Designing a minibinder against a bacterial antitoxin

The target is a bacterial antitoxin, or possibly one domain of it. Its binding site combines strands and loops with helical surfaces rich in leucine.

Target sequence: MKLSESVKSISYLKSNAAEIINEIGENKRSYVITQNGDAKAVLLDIESYEEIKDTLVLLKMLTQSSKSKHEGDYKSATQATKDLRNRIKKLNEA

The binder has 65 residues arranged in three helices, the first of which supplies most of the starting interface.

Starting design: SERERESLQEALALLYLQQFSSKFKKVRSPEEAQRVYAETRALAAEESPELAESFKELFDKLLNQ

A model of the two together, with the target as the first chain:
């Protein structure tokens, strides 16, 4: 499905709020809400929001490590990803 | 207007970032990460070339912060 099909007006949100919340919860669908042609809000389920945060932290850590070893070998991305996810999970438990 | 177009492009780029993040959970190698990125950017490009560029700009911006 093209994500531009998830652009909905504020009027649509008002008229379809139950359906939208159901789609967010059931299908992890996201929406852009417009008012007067301007994108004013993005609607995401809570789990998707947390996934974006975790992904950004992980990517930044990999980028910082990769930059310091720019010409060196890279460790297995699978192992590095697992290690970093565990460290991120411990930080979020604080 | 251009402001309206820009705000929409930024918001849609964020939706594509969410789609990337969802697939990134299963990545086990650098080759897989690049493939997921390329797939996500290609989906944005099916909407418009400008959206693919907005996605790239958002992605790069967030990694450099």
């Amino acid at each position: 499905m093209k994500l531009s099909e998830s652009v909905k007006s504020i009027s649509y949100l008002k008229s379809n709020a139950a359906e939208i919340i159901n789609e967010i919860g059931e299908n992890k669908r996201s929406y852009v809400i417009t008012q007067n042609g301007d994108a004013k809000a993005v609607l995401l389920d809570i789990e998707s929001y947390e996934e974006i945060k975790d992904t950004l932290v992980l990517l930044k850590m990999l980028t910082q490590s990769s930059k310091s070893k720019h010409e060196g070998d890279y460790k297995s991305a699978t192992q590095a990803t697992k290690d970093l996810r565990n460290r991120i999970k411990k930080l979020n438990e604080a | 207007s251009e402001r309206e177009r820009e705000s929409l492009q930024e918001a849609l780029a964020l939706l594509y970032l969410q789609q990337f993040s969802s697939k990134f959970k299963k990545v086990r190698s650098p080759e897989e990460a690049q493939r997921v990125y390329a797939e996500t950017r290609a989906l944005a490009a099916e909407e418009s070339p400008e959206l693919a560029e907005s996605f790239k700009e958002l992605f790069d911006k967030l990694l450099n912060q």

All structures and effects on binding described here are computed, with each outcome reflecting a judgment of the predicted interface rather than a measurement. Each round edits the working design, meaning the best binder so far, and is compared with it.

1. Does valine in place of Ala11 make a better or a worse binder? A far worse one, by prediction. Ala11, in the first helix, rests against the target's strand residue Val32, whereas the valine variant cannot be placed reliably on the target. The spot probably lacks room for a branched side chain, and alanine stays.

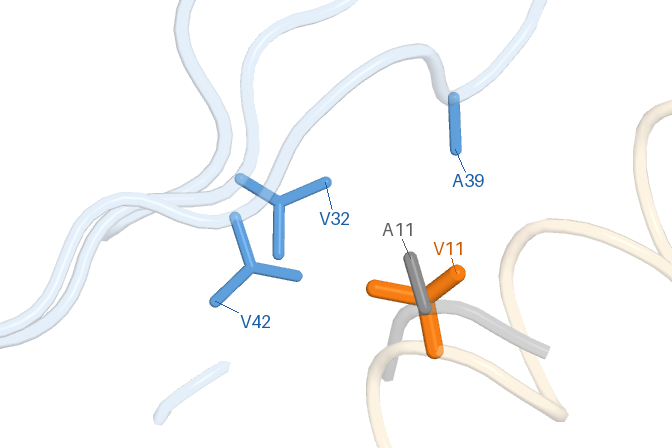
Valine (orange, new) in place of Ala11 (gray, old), with target residues Val32, Ala39 and Val42 in blue. The close-ups each come from a single predicted structure, whose polar contacts are dashed; only those that persist from model to model count as bonds in the text.

2. How does binding shift, if at all, with proline in place of Ser21? Predicted binding shifts sharply downward. Ser21 lies against the target's Ile52 and Thr55, and with proline no dependable complex emerges. Proline lacks the backbone hydrogen needed for helical hydrogen bonding, so it plausibly disrupts the first helix. Serine is retained.

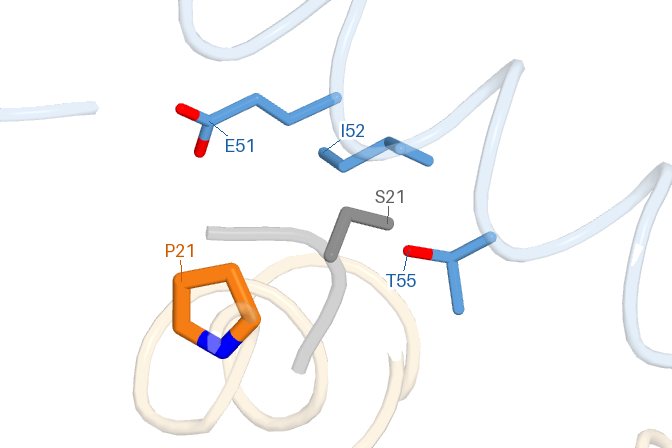
Proline in place of Ser21, with target Glu51, Ile52 and Thr55.

3. Do leucine in place of Arg3 and aspartate in place of Glu4 strengthen, weaken or preserve binding? They preserve it, by this estimate. Arg3 has no steady partner, while leucine meets target Thr34, Gly37 and Asp38. Aspartate trades Glu4's packing against target Gly37 for a backbone hydrogen bond, but still puts negative charge near target Asp38. Binder Glu47 loses hydrogen bonds to the target backbone, perhaps offsetting the gains. Neither edit is kept.

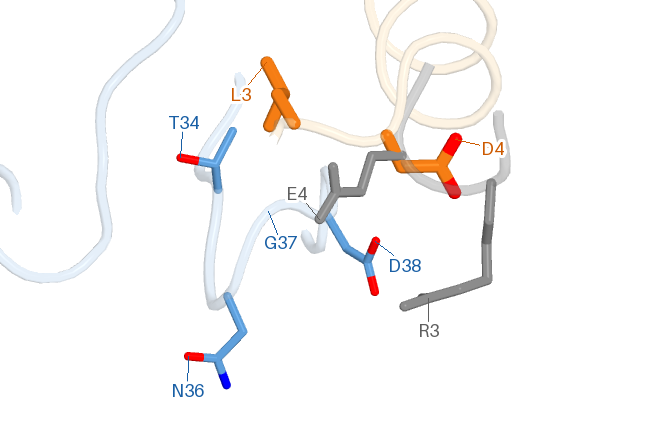
Leucine in place of Arg3 and aspartate in place of Glu4, with target Thr34, Gly37 and Asp38.

4. How does valine in place of Leu8 rate as an edit? Beneficial, the prediction suggests. Both side chains touch target Val7 from the first helix, and binder Leu12 now also reaches target Leu3. The shorter side chain may let the neighboring hydrophobic surfaces settle together. Val8 enters the working design.

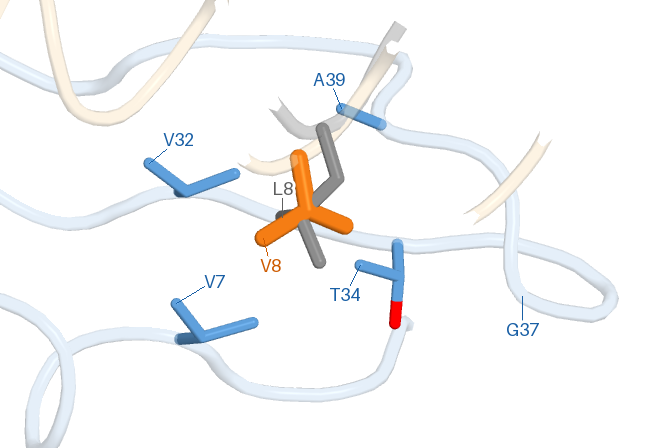
Valine in place of Leu8, with target Val7, Val32 and Thr34.

5. Is the binder better or worse with phenylalanine in place of Tyr16? Worse, as modelled. Either ring lies against target Leu3, but removing the hydroxyl rearranges nearby contacts. Despite some gains, binder Leu12, Leu15 and Glu47 lose their packing against target Ser4, Leu3 and Lys2, respectively, which may loosen the hold on that end of the target. Tyrosine stays.

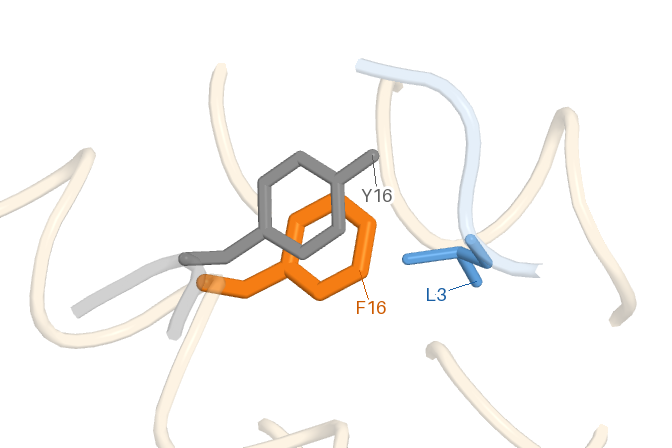
Phenylalanine in place of Tyr16, with target Leu3.

6. Which way, if any, does binding move with methionine in place of Arg28? Steeply downward, according to the prediction. Arg28, in the loop after the first helix, only grazes target Thr81 and Arg85, yet the methionine variant finds no convincing bound arrangement. Such faint contacts do not explain so large a loss. The edit is dropped.

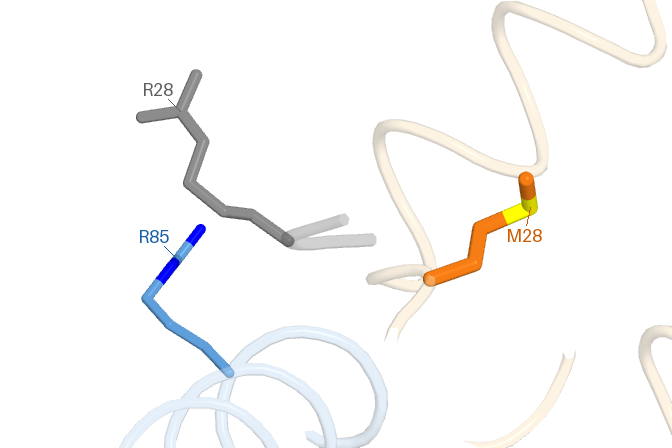
Methionine in place of Arg28, overlaid on the earlier design's pose, with target Arg85.

7. Is binding strengthened, weakened or preserved by glutamine in place of Glu4 and valine in place of Leu63? Strengthened, by this estimate. Glutamine keeps the contact with target Gly37, removes a like charge near target Asp38 and hydrogen bonds to the backbone of target Asn36. In the third helix, valine touches target Leu59 just as leucine does. Relief of repulsion is plausible, but neither edit can be credited alone. Both are carried forward.

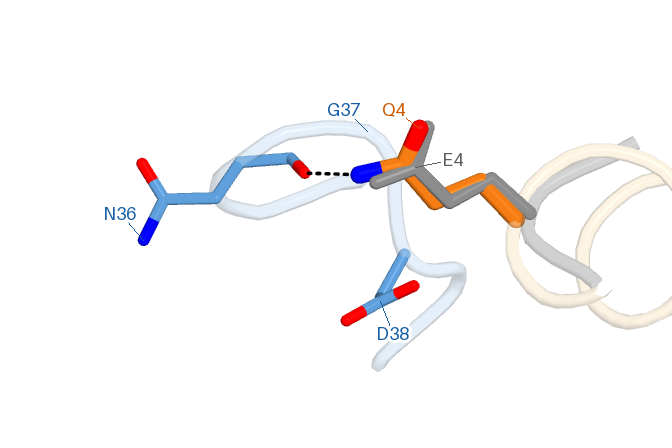
Glutamine in place of Glu4, with target Asn36, Gly37 and Asp38.

8. How should glycine in place of Ala11 be rated? Most likely neutral for predicted binding. Alanine's methyl group sits against target Val32, while glycine only brushes target Val32 and Val42. New packing of binder Ser7 against target Ala39, and of binder Leu15 against target Tyr31, may compensate. The working design keeps alanine.

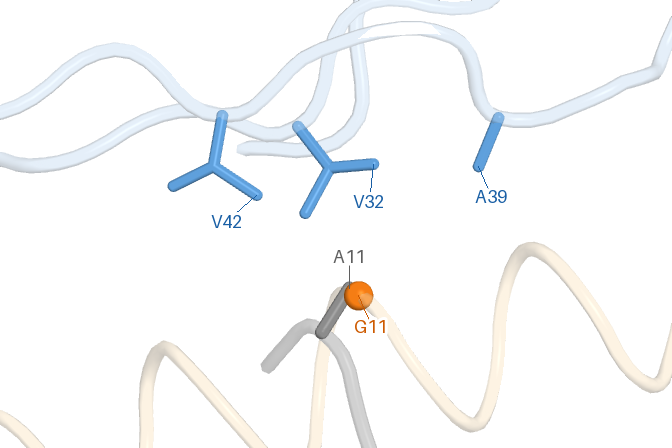
Glycine in place of Ala11, with target Val32, Ala39 and Val42.

9. Does isoleucine in place of Leu15 give a better or a worse binder? A worse binder is predicted. From the first helix, leucine spans target Leu3, Ser30, Val32 and Val42, whereas isoleucine meets only target Met1 and Ser30. Binder Glu47 also loses its hydrogen bond to target Leu3. Branching nearer the backbone seems to fit this patch poorly, and leucine remains.

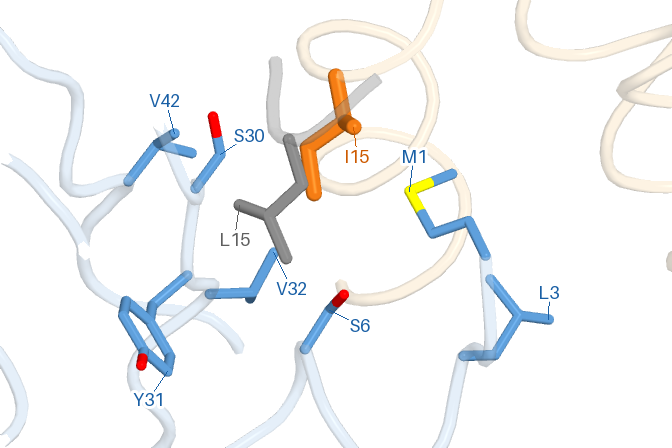
Isoleucine in place of Leu15, with target Met1, Leu3, Ser30, Val32 and Val42.

10. How, if at all, does phenylalanine in place of Leu17 shift binding? Computed binding shifts upward. Leucine hardly reaches target Ile52, but the ring lies against Ile52, Thr55, Leu56 and Leu59 on the target's helix. Binder Gln18 also gains a hydrogen bond to target Glu51. The larger side chain probably covers hydrophobic surface that leucine leaves open. Phe17 joins the working design.

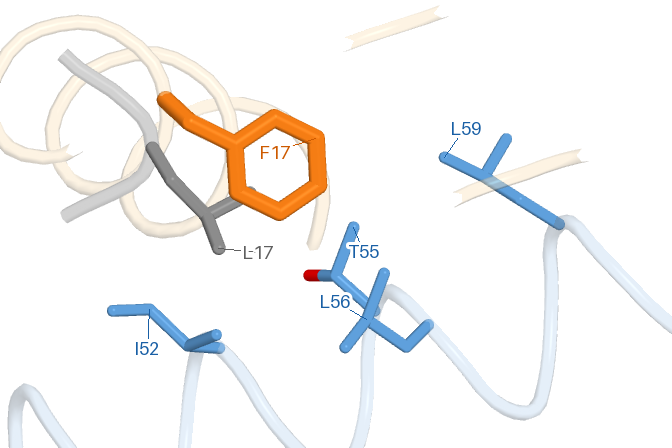
Phenylalanine in place of Leu17, with target Ile52, Thr55, Leu56 and Leu59.

11. Does leucine in place of Gln9 strengthen, weaken or preserve binding? It is expected to preserve it. Although this position is on the first helix, neither residue makes lasting contact with the target, so the added hydrophobic surface apparently goes unused. Glutamine stays.

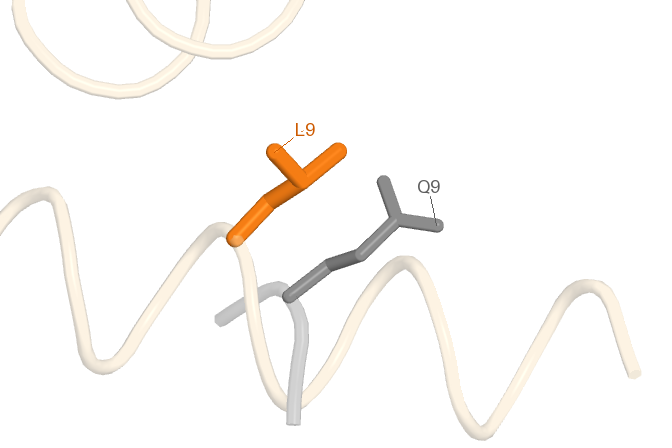
Leucine in place of Gln9, with no target residue near enough to draw.

12. How does alanine in place of Val27 rate? Neutral, as far as the prediction goes. This loop valine only skims target Ile88, while alanine's backbone hydrogen bonds to target Arg85. Binder Leu15 loses target Leu3 and binder Ser21 loses target Ile52, so the changes may cancel. The edit is not adopted.

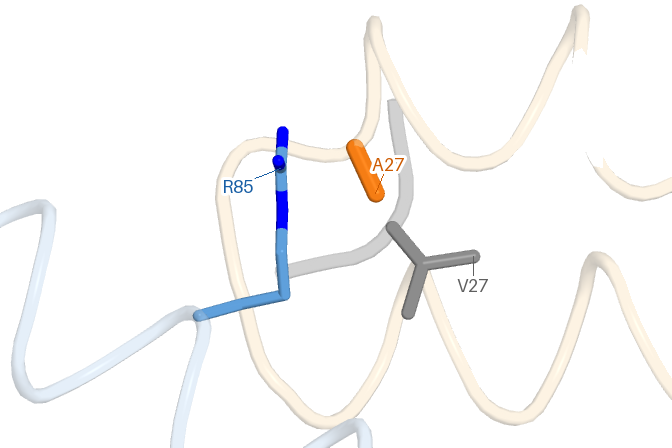
Alanine in place of Val27, with target Arg85.

13. With Phe17 now in the binder, is isoleucine in place of Leu15 better or worse? Worse, by prediction. Isoleucine keeps leucine's contacts with target Leu3 and Ser30 but misses target Val32, and binder Glu47 loses some of its hold on target Ser4. As in round 9, side chain shape appears to matter. Leucine is kept.

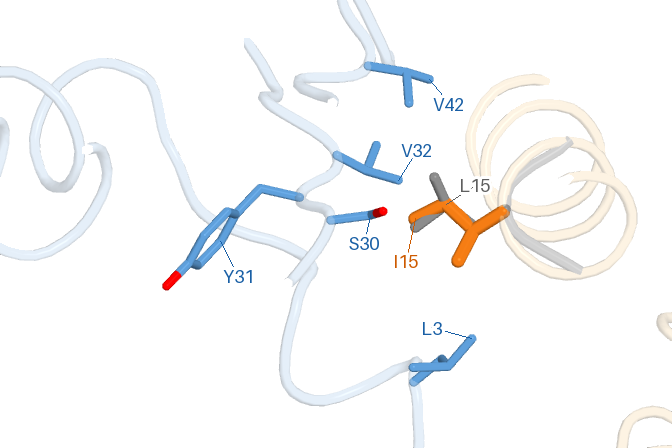
Isoleucine in place of Leu15, the old binder overlaid on the new pose, with target Leu3, Ser30 and Val32.

14. Does binding shift with valine in place of Ala33? Modelled binding shifts downward. Neither residue steadily touches the target from this position in the second helix, so direct contacts offer no explanation. The binder does sit differently on the target, hinting at an indirect effect of the extra bulk. Alanine remains.

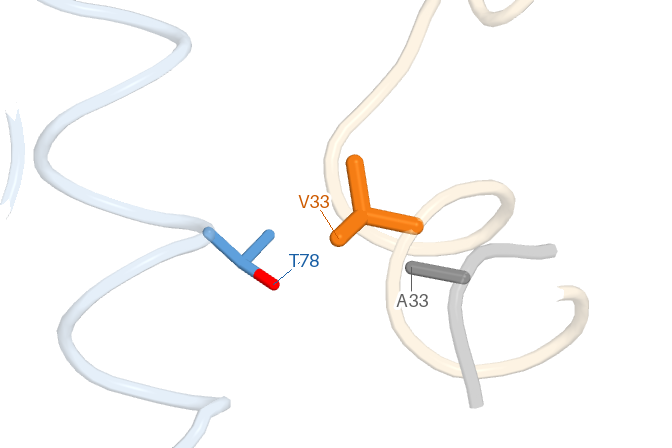
Valine in place of Ala33, with target Thr78.

15. Do isoleucine in place of Leu15 and arginine in place of Lys25 strengthen, weaken or preserve binding? They weaken it, by this estimate. The binder moves, and position 15 exchanges target Val32 for target Val42. Lys25 forms salt bridges with the target's Glu47 and Glu51, while arginine keeps only the latter. Isoleucine alone is unfavorable in round 13, so arginine's share is uncertain. Both edits are dropped.

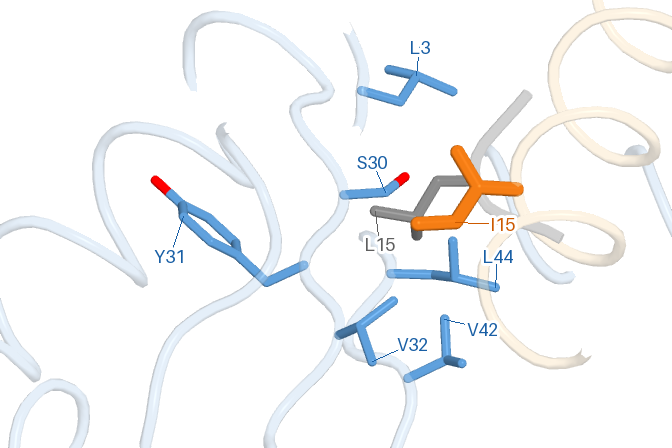
Isoleucine in place of Leu15, with target Leu3, Ser30, Val32 and Val42.

16. What rating suits valine in place of Gln18? Neutral is the computed verdict. Glutamine hydrogen bonds to target Ser48 and Glu51 and touches target Ile52. Valine gives up those bonds and nestles against target Leu44 and Ile52 as the binder repositions. That packing, with a new salt bridge from binder Arg3 to target Asp38, may make up the difference. Glutamine stays.

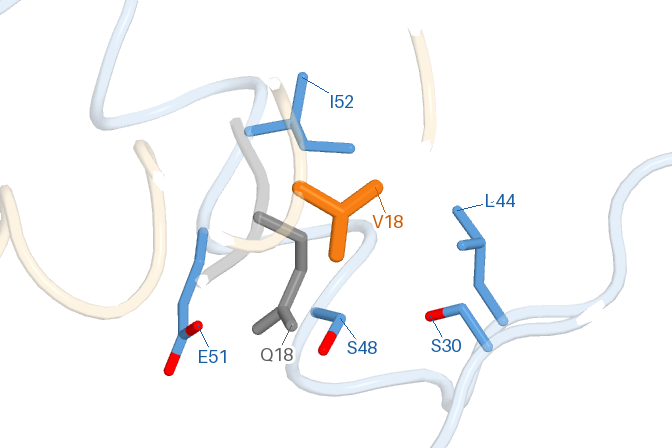
Valine in place of Gln18, with target Leu44, Ser48, Glu51 and Ile52.

17. Does asparagine in place of Arg28 make the binder better or worse? Neither; it is predicted to stay comparable. Arginine now just brushes target Asn92, and asparagine has no steady partner, while binder Phe20 and Phe24 gain contacts with target Leu59 and Leu62, respectively. Taken with round 6, this suggests that the loop may prefer a polar residue without needing a charge. Arginine is retained.

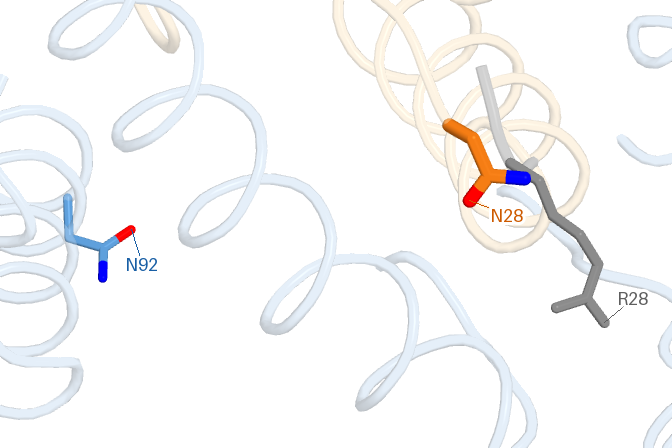
Asparagine in place of Arg28, with target Asn92.

18. How does binding respond to leucine in place of Ser21 and valine in place of Ala33? It is predicted to fall a long way. Leucine still touches target Ile52 and Thr55 but loses serine's hydrogen bond to Thr55 and its contact with target Glu51. The binder shifts, bringing the previously unengaged position 33 against target Leu59 and taking Phe17 off target Ile52 and Thr55. Added bulk at either position could contribute, and neither edit is kept.

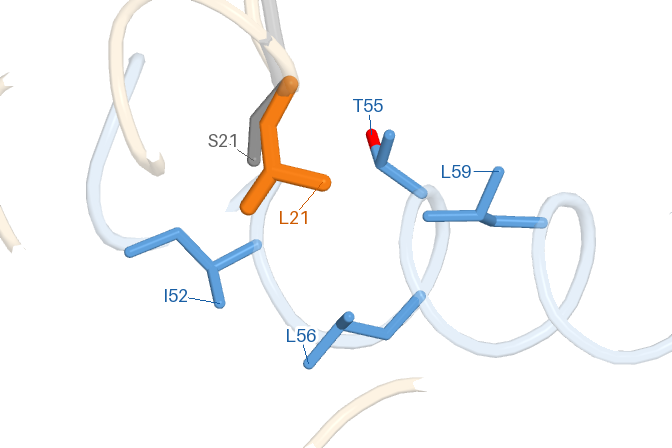
Leucine in place of Ser21, the old binder overlaid on the new pose, with target Ile52, Thr55 and Leu59.

19. Do glutamate in place of Gln4 and alanine in place of Ser7 strengthen, weaken or preserve binding? The expected effect is to weaken it. Gln4 and Ser7 hydrogen bond to the target backbone at Asn36 and Ala39, respectively, and both bonds disappear. Glutamate lies against target Gly37 and the acidic Asp38, while alanine makes only glancing contact. Lost bonds and charge repulsion may both matter, though the edits cannot be separated. Both are discarded.

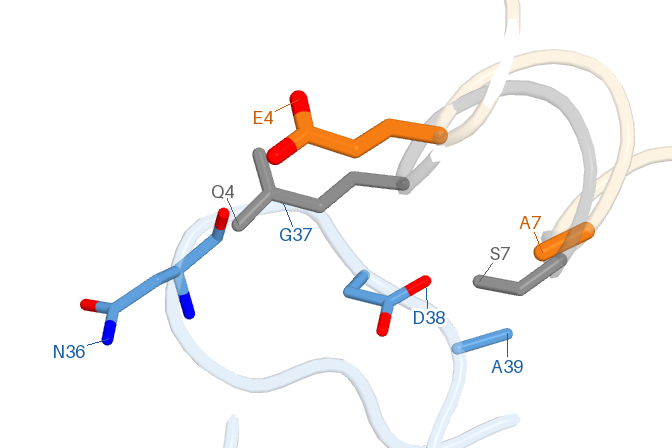
Glutamate in place of Gln4 and alanine in place of Ser7, with target Asn36, Gly37, Asp38 and Ala39.

The best design overall is the working design from round 10, which is predicted to bind far better than the start and has a confidently modelled interface. It carries glutamine in place of Glu4, valine in place of Leu8, phenylalanine in place of Leu17 and valine in place of Leu63.

Final design: SERQRESVQEALALLYFQQFSSKFKKVRSPEEAQRVYAETRALAAEESPELAESFKELFDKLVNQ

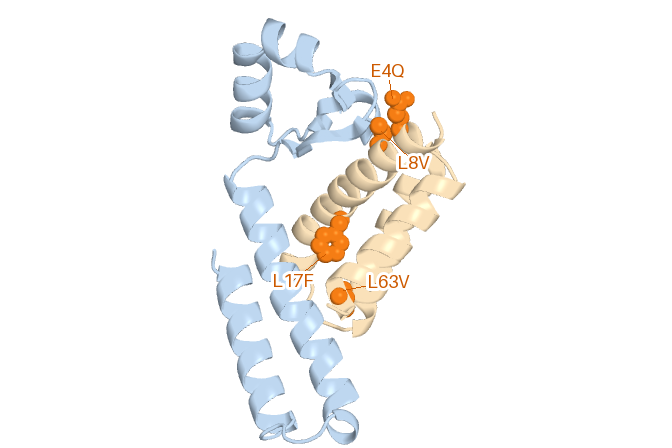
The final complex, with the target pale blue, the binder pale orange and side chains that differ from the start as orange spheres.

Against this target, the predictions favor a first helix that covers two hydrophobic patches. At the patch around target Leu3, Val7 and Val32, they favor a compact valine at binder position 8, a very small residue at 11, leucine at 15 and tyrosine at 16, with Leu12 packing alongside. Along the target helix from Ile52 to Leu59, they favor an aromatic ring at binder position 17 and a small serine at 21, supported by binder Phe20, Phe24, Leu62 and Val63.

Around these patches, the favored design places neutral hydrogen bonding residues, Gln4 and Ser7, near target Asp38. Binder Lys25 pairs with target glutamates, and binder Glu47 bonds to the target backbone at Leu3 and Ser4. Binder positions 9, 18 and 27 tolerate the replacements tried.

The predictions argue against giving the binder valine at 11 or 33, isoleucine at 15, phenylalanine at 16, proline at 21 or methionine at 28. Less certainly, because the evidence comes from paired edits, they also disfavor an acidic residue at 4, alanine at 7 and leucine at 21.